# Editing a nanobody against a DUF4258 domain-containing protein

The target was a DUF4258 domain-containing protein from Micromonosporaceae, and the binder was a 115-residue nanobody. Every structure and binding outcome here was computed, with no measurement behind it.

Target sequence: MPYRWLQIAFGVIATRGIEPHEVIQVLSSGHRRIVPAHTPEGIPLRSIWGRTATGRALIVVVRPVEGFDSVIIGARELSATQGEEFEAWENGR

Starting nanobody: EVQLVESGGGLVQAGESLRLSCAASGSISNALMVGWYRQPPGKQREGVAAIEIDGELMYAESVKGRFAISKANAKNTVYLQMNSLRPEDTAVYYCKVSRLLQSYWGQGTQVTVSS

Here is the predicted structure of the unmutated complex.
């Protein structure tokens, strides 16, 4: 698959009550929002907003690498404000 | 189990066009990514173009504006339209279908661009 786990990402998502399979569900979704981002050092990242199979809304952060692959570096739930933004985006498509 | 067969390669002159096809033996509609990669002589394989499951398109900087990837889910086929070909586009071109548990590669098709 085109995604690889950064090993420390498992700990990051566990502290946030997110399971690895939920992250994979978001990455496997055909309806997800891609938001470009960067580290403070300027390394490009992709924030992928999407829903798990149960409808839970997450942001999955990946780092693009060669060959169109990406490394999963973390995930979190959307904030209340981001959740409203995501719903508006979903309904406007 | 997905088998991939590339076709459409050949010898062309610089500035000409080619269209590559990749026929898959199974559905590509649920693939996380489908794409084209190439291996120039004496170099490592590199990404050329890809389509993600949500329809997002990706291109190598060296081919933007000249190449176009597409797919026909009903035909289980991935295409690469290559316009304004240059000698540096000479390579073996490979189709790849990436699924959750496993990725599949085609055997490759040679593209040679003479000056």

Numbering runs sequentially along each chain rather than following an antibody scheme.

In the starting model, the binder's CDR1 placed L32 against target P2 and S28, and M33 against target P2 and F68. The binder's A50, M58 and framework Y37 also surrounded F68, with Y37 hydrogen bonding to the backbone of target G67.

In CDR2, binder E52 formed salt bridges with target R32 and R46 and a hydrogen bond with target Y3. Binder D54 lay against target G30 and R32, making another salt bridge with that arginine. Binder I53 and L100, the latter in CDR3, touched the target's helical S28 and I24, respectively.

Edits always refer to the binder. Each step began from the running best, initially this design.

## Step 1: L32->E + I53->A

Per the model, L32->E + I53->A probably lowered affinity sharply. No reliable pose emerged. Binder L32 had covered target P2 and S28, and I53 had shared S28. Charging one hydrophobic side chain while shortening the other plausibly undid that packing, though their effects could not be separated.

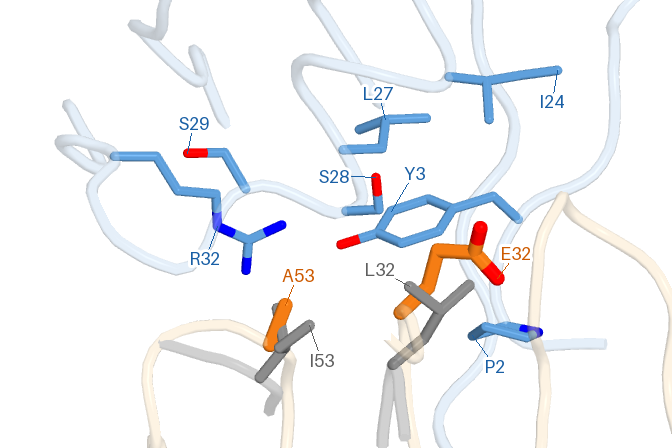
L32->E + I53->A near target P2 and S28, with old side chains gray, new ones orange and target residues blue. These views use one predicted model apiece and draw its polar contacts as dashes; the text follows the consensus of the predictions, so the two can differ.

## Step 2: I53->Y + R99->P

The binder was changed by I53->Y + R99->P, and the prediction was severe impairment, with no dependable placement on the target. Tyrosine may have been too bulky beside target S28. In CDR3, where R99 had grazed target M1, proline would restrict the backbone and remove its amide hydrogen. Either edit could have been responsible.

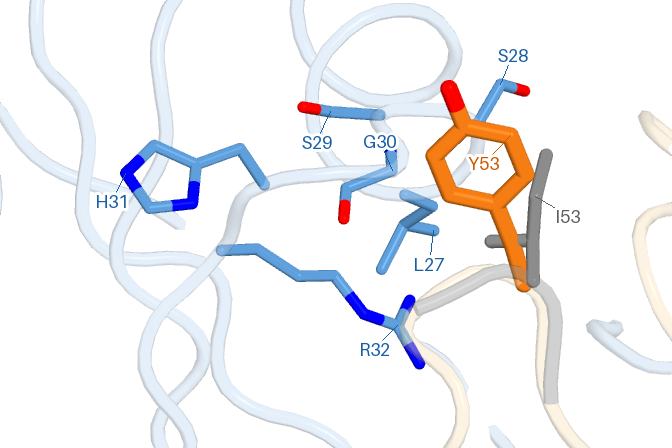
I53->Y, laid onto the earlier design's pose, near target S28, S29 and G30.

## Step 3: L32->M + E56->Y

The computed outcome of L32->M + E56->Y was a more stable complex. Binder M32 kept leucine's contacts with target P2 and S28 and added M1, Y3 and L27, perhaps because a flexible, unbranched chain fitted that patch better. In CDR2, E56 had only brushed target R46, whereas Y56 rested on both I34 and R46.

Binder R99 and L100 also gained backbone-to-backbone hydrogen bonds with target M1. The gain could not be assigned to one edit, and both were carried forward in the new running best.

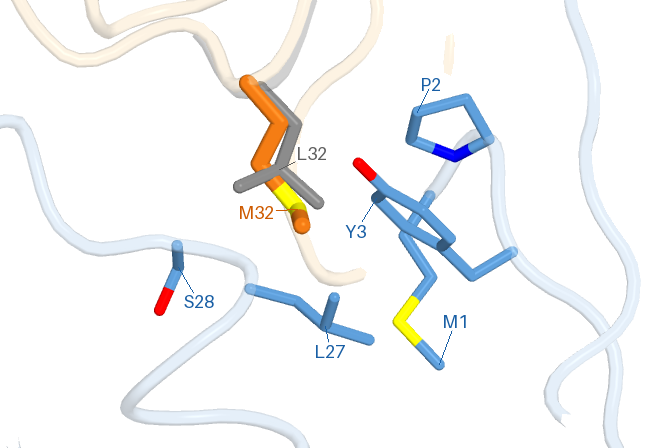
L32->M among target M1, P2, Y3, L27 and S28.

## Step 4: Q102->G

One would expect the Q102->G variant to bind about as tightly as the running best. This CDR3 glutamine had no lasting target contact, and glycine only skimmed target M1, so little seemed to depend on the side chain. The edit was not kept.

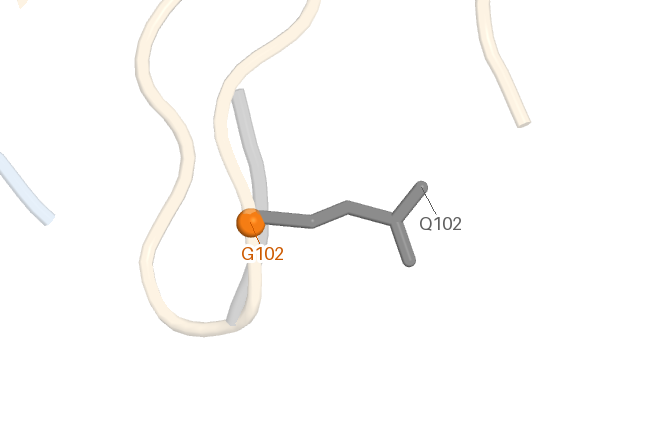
Q102->G, with no target residue close enough to be drawn.

## Step 5: M32->E + E52->P

Per the model, M32->E + E52->P probably weakened binding greatly, and the pose became uncertain. Glutamate again put a charge against the largely nonpolar patch around target P2 and L27. Proline removed the carboxylate that had engaged target Y3, R32 and R46. Both edits were plausible causes.

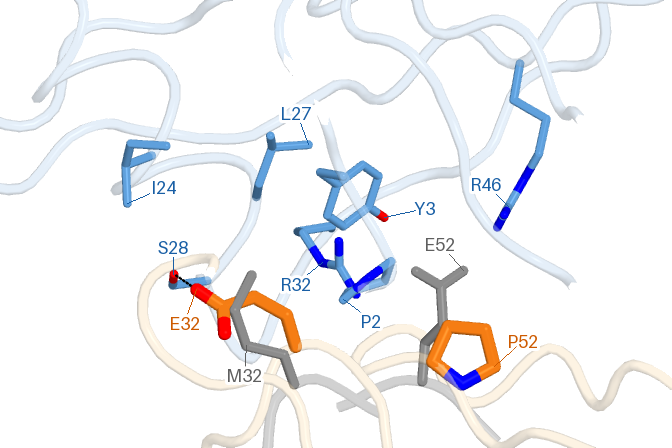
M32->E + E52->P near target P2, Y3, L27, R32 and R46.

## Step 6: N30->R + R99->G

After N30->R + R99->G, the predicted net effect on binding was negligible. In CDR1, N30 had made no steady contact, and arginine merely brushed target S28. Binder G99 preserved the backbone hydrogen bond to target M1, suggesting that the arginine side chain was dispensable there. Neither edit was kept.

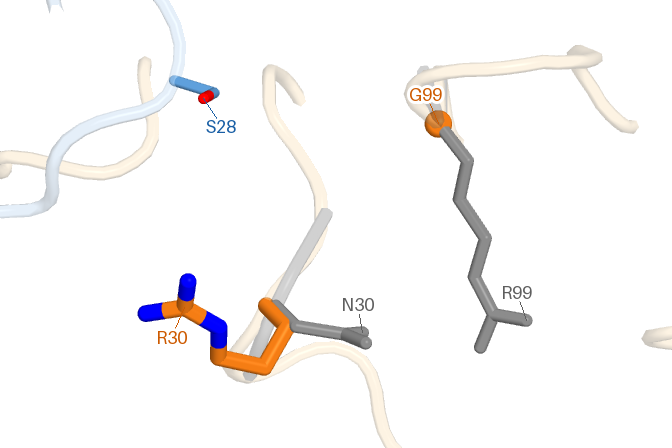
R99->G + N30->R, with target S28.

## Step 7: D54->W + L100->M

The modelled outcome of D54->W + L100->M was a badly destabilized complex, without a trustworthy pose. Tryptophan replaced a small acid beside target G30 with a large ring unable to form the salt bridge to target R32. Methionine could in principle have kept binder L100's backbone bond to target M1, making position 54 the likelier, though unproven, cause.

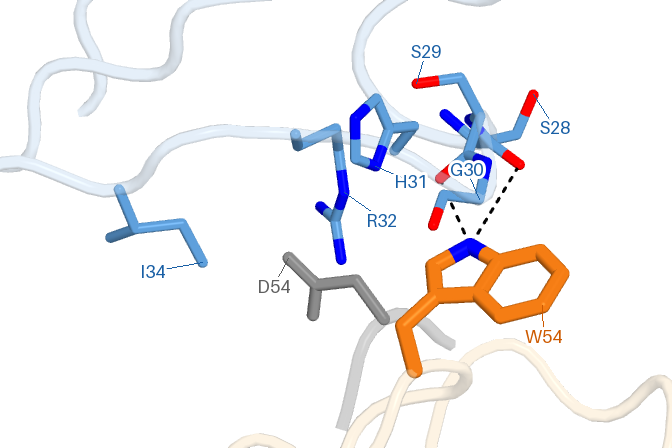
D54->W beside target G30, H31 and R32.

## Step 8: Y56->G

One would expect the Y56->G variant to bind more tightly than the running best. Yet glycine gave up tyrosine's contacts with target I34 and R46, and binder E52 lost its hydrogen bond to target Y3. The contacts did not explain the gain, although glycine may have allowed a more comfortable CDR2 turn. This variant, carrying M32 and G56, became the running best.

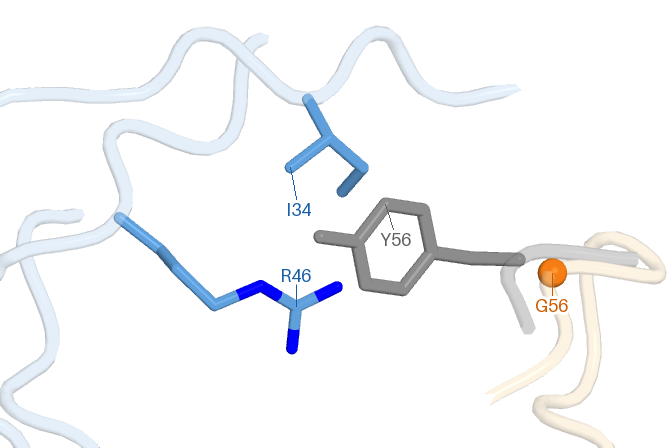
Y56->G near target I34 and R46.

## Step 9: D54->E

Per the model, D54->E probably lowered affinity drastically. The binder no longer had a well-defined pose, although the edit kept the charge and added just one methylene. Aspartate's fit against target G30 and its salt bridge to target R32 therefore seemed to require a particular length or loop geometry.

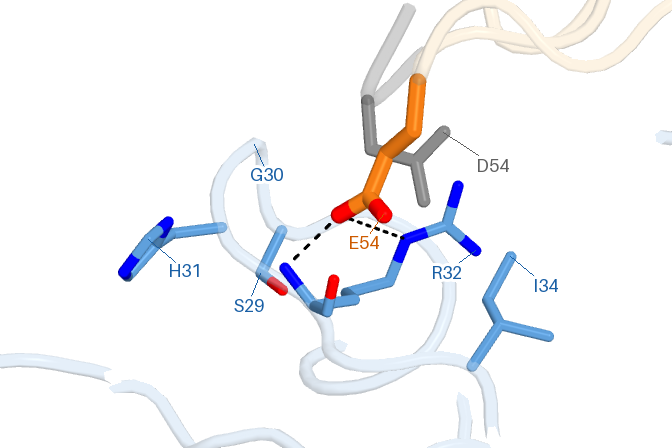
D54->E near target G30, R32 and I34.

## Step 10: M33->Q

The binder received M33->Q, with essentially no predicted effect on binding. Glutamine stayed against target P2 but exchanged methionine's packing with target F68 for a hydrogen bond to that residue's backbone. The trade appeared even, and M33 was retained.

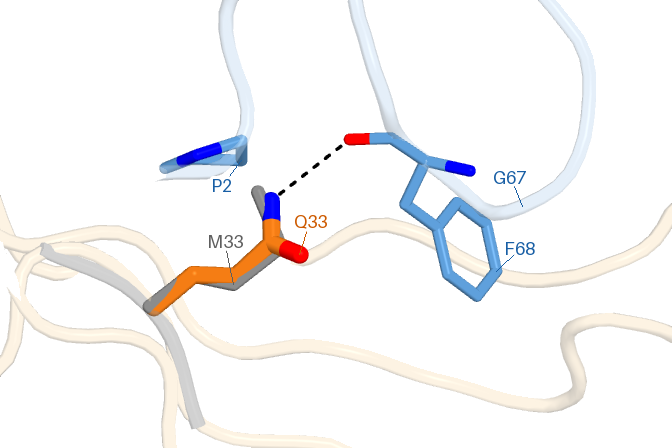
M33->Q beside target P2, G67 and F68.

## Step 11: A50->P + D54->G

The computed result of A50->P + D54->G was strong destabilization, leaving no credible pose. Binder A50 had touched target F68, and proline may have distorted the start of CDR2. Glycine removed the salt bridge to target R32. Neither edit could be blamed alone.

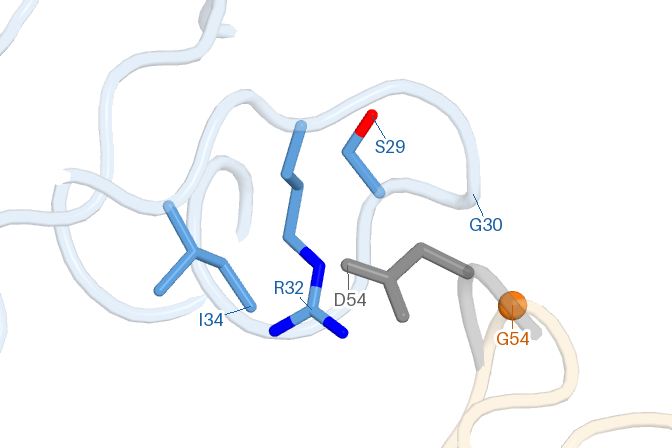
D54->G near target G30 and R32.

## Step 12: R99->I

Compared with the running best, the R99->I variant would be expected to bind more weakly. Binder positions 99 and 100 both lost their backbone bonds to target M1, and M32 lost contact with it. Binder L101 now touched M1 and S103 hydrogen bonded to its backbone, apparently a poorer arrangement. Since glycine had preserved the bond at 99, isoleucine's branching was a likelier problem than the lost charge.

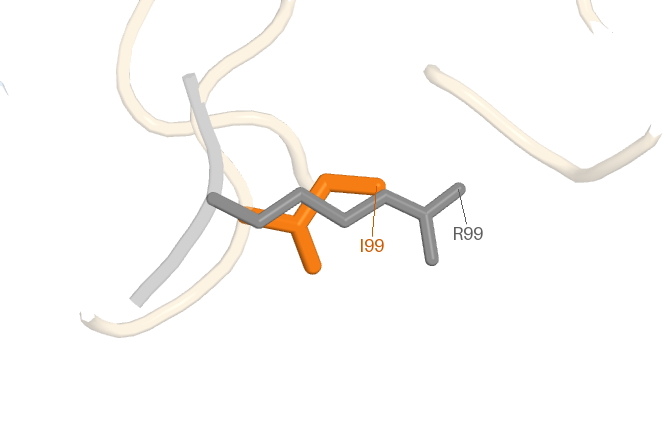
R99->I, with no target residue near enough to show.

## Step 13: S98->T + L100->I

Per the model, S98->T + L100->I probably reduced affinity. Binder S98 had scarcely reached target P2, whereas threonine pressed against M1 and P2. Binder I100 kept the backbone bond to M1 and added contact with target S28. These extra contacts did not account for the decline; two beta-branched residues may have strained CDR3.

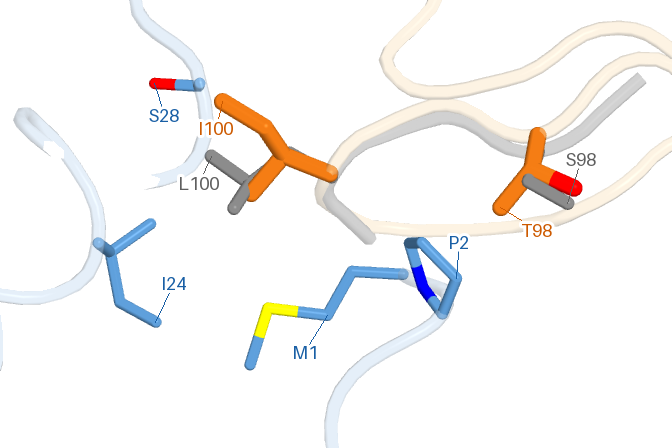
L100->I + S98->T near target M1, P2, I24 and S28.

## Step 14: D54->A

The edit D54->A brought a large predicted impairment, and the model could not place the binder reliably. Alanine added no bulk beside target G30, so crowding was an unlikely cause. Together with the glutamate result, this suggested that target R32 needed a precisely positioned carboxylate.

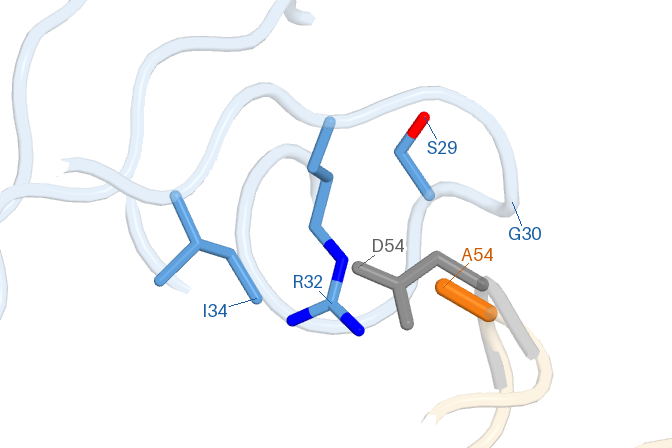
D54->A facing target G30 and R32.

## Step 15: S98->R + S103->P

The modelled outcome of S98->R + S103->P was a far less stable complex with no settled pose. These CDR3 serines had only lightly touched target P2 and M1, respectively. A long, charged arginine could have crowded the target's N-terminus, or proline could have reshaped the loop holding it.

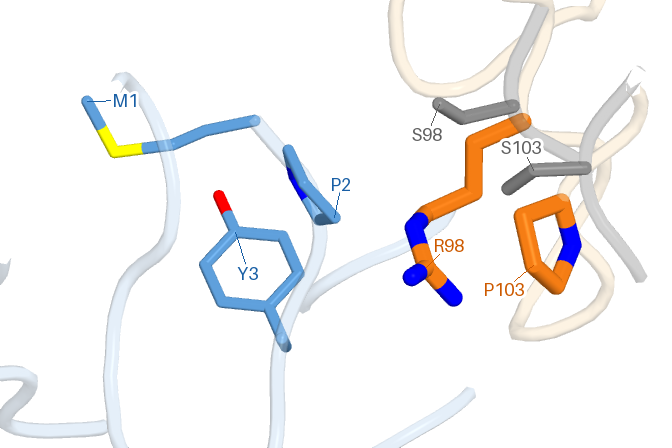
S98->R + S103->P near target M1, P2 and Y3.

## Step 16: M32->F + M33->L

One would expect the M32->F + M33->L variant to bind less tightly than the running best. Binder F32 reached the same target residues as methionine, but L33 kept only target P2 and lost F68. Binder I53 also lost a contact it had with target G30. The less flexible pair may have fitted less closely, though neither edit was tested alone.

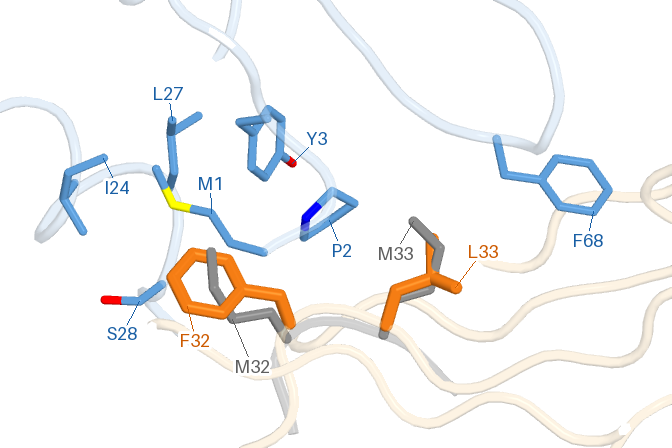
M32->F + M33->L among target P2, Y3, L27, S28 and F68.

## Step 17: S98->A

Per the model, S98->A probably left affinity about the same. Alanine grazed target P2 just as serine had, suggesting that the hydroxyl contributed little. The running best kept S98.

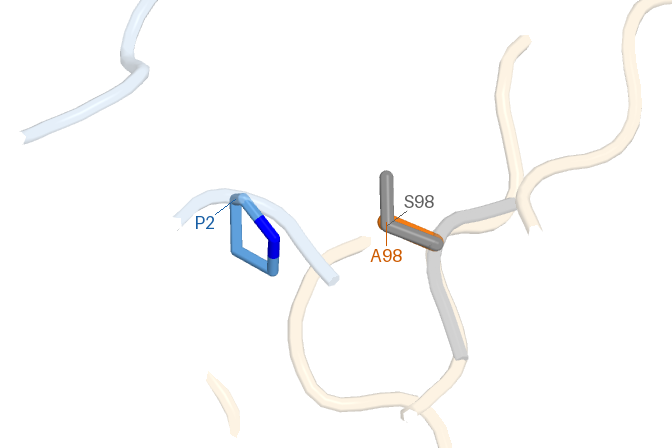
S98->A beside target P2.

## Step 18: A50->M

Changing the binder by A50->M caused a major predicted loss of binding. Methionine still touched target F68, but binder L100 lost its backbone bond to target M1. With binder M33, Y37 and M58 already around F68, the extra bulk may have shifted the binder's seating.

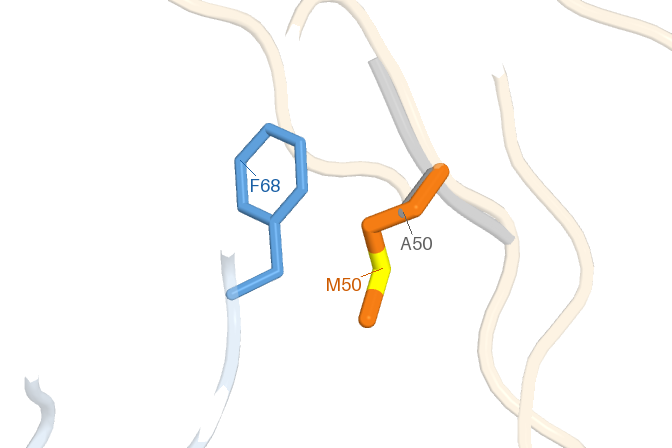
A50->M against target F68.

## Step 19: L100->N

The computed outcome of L100->N was a less stable complex. Asparagine made no steady target contact, and binder R99 and M32 also lost their hold on target M1. New contacts, from binder I53 to target S29 and from binder S103 to the M1 backbone, apparently did not compensate. Leucine may have helped position CDR3 for backbone pairing.

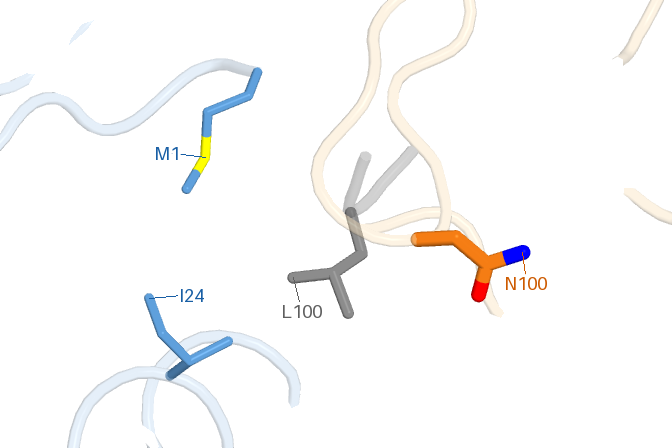
L100->N near target M1 and I24.

## What this target wants from a binder

The overall best design came from step 8 and differed from the start by L32->M + E56->G. It was predicted to bind far better than the starting nanobody, and its interface was modelled with confidence.

Final nanobody: EVQLVESGGGLVQAGESLRLSCAASGSISNAMMVGWYRQPPGKQREGVAAIEIDGGLMYAESVKGRFAISKANAKNTVYLQMNSLRPEDTAVYYCKVSRLLQSYWGQGTQVTVSS

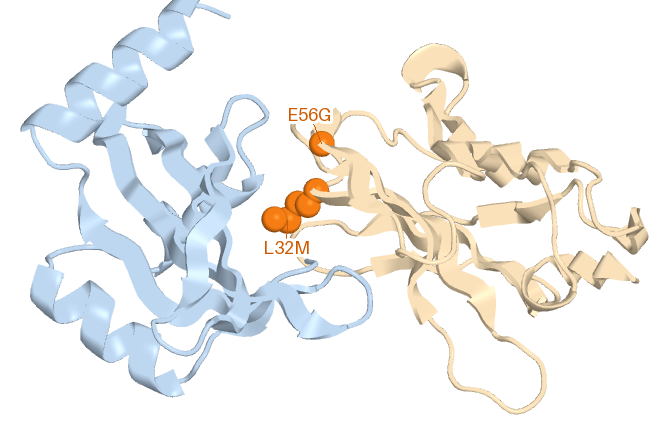
The whole final complex, with the target pale blue, the binder pale orange and side chains that differ from the start as orange spheres.

The predictions favored acidic residues facing the target's arginines: binder E52 for R32 and R46, and specifically aspartate at binder 54 for R32. Every variant that replaced D54 fared much worse, even with glutamate. Nearby, binder I53 covered target S28 and G30, and glycine at binder 56 was preferred to tyrosine despite making no steady contact.

At binder 32, the favored design used a flexible, hydrophobic methionine to span target M1, P2, Y3, L27 and S28. Around target F68, the predictions favored a small alanine at binder 50, alongside the unedited Y37 and M58, with either methionine or glutamine at 33.

In CDR3, they favored backbone pairing of binder 99 and 100 with target M1, supported by arginine or glycine at 99, leucine at 100 and a small serine or alanine at 98. They argued against bulk at 50, isoleucine at 99 and asparagine at 100. Glutamate at 32 and prolines in CDR2 or CDR3 also looked best avoided, although these appeared only in paired edits.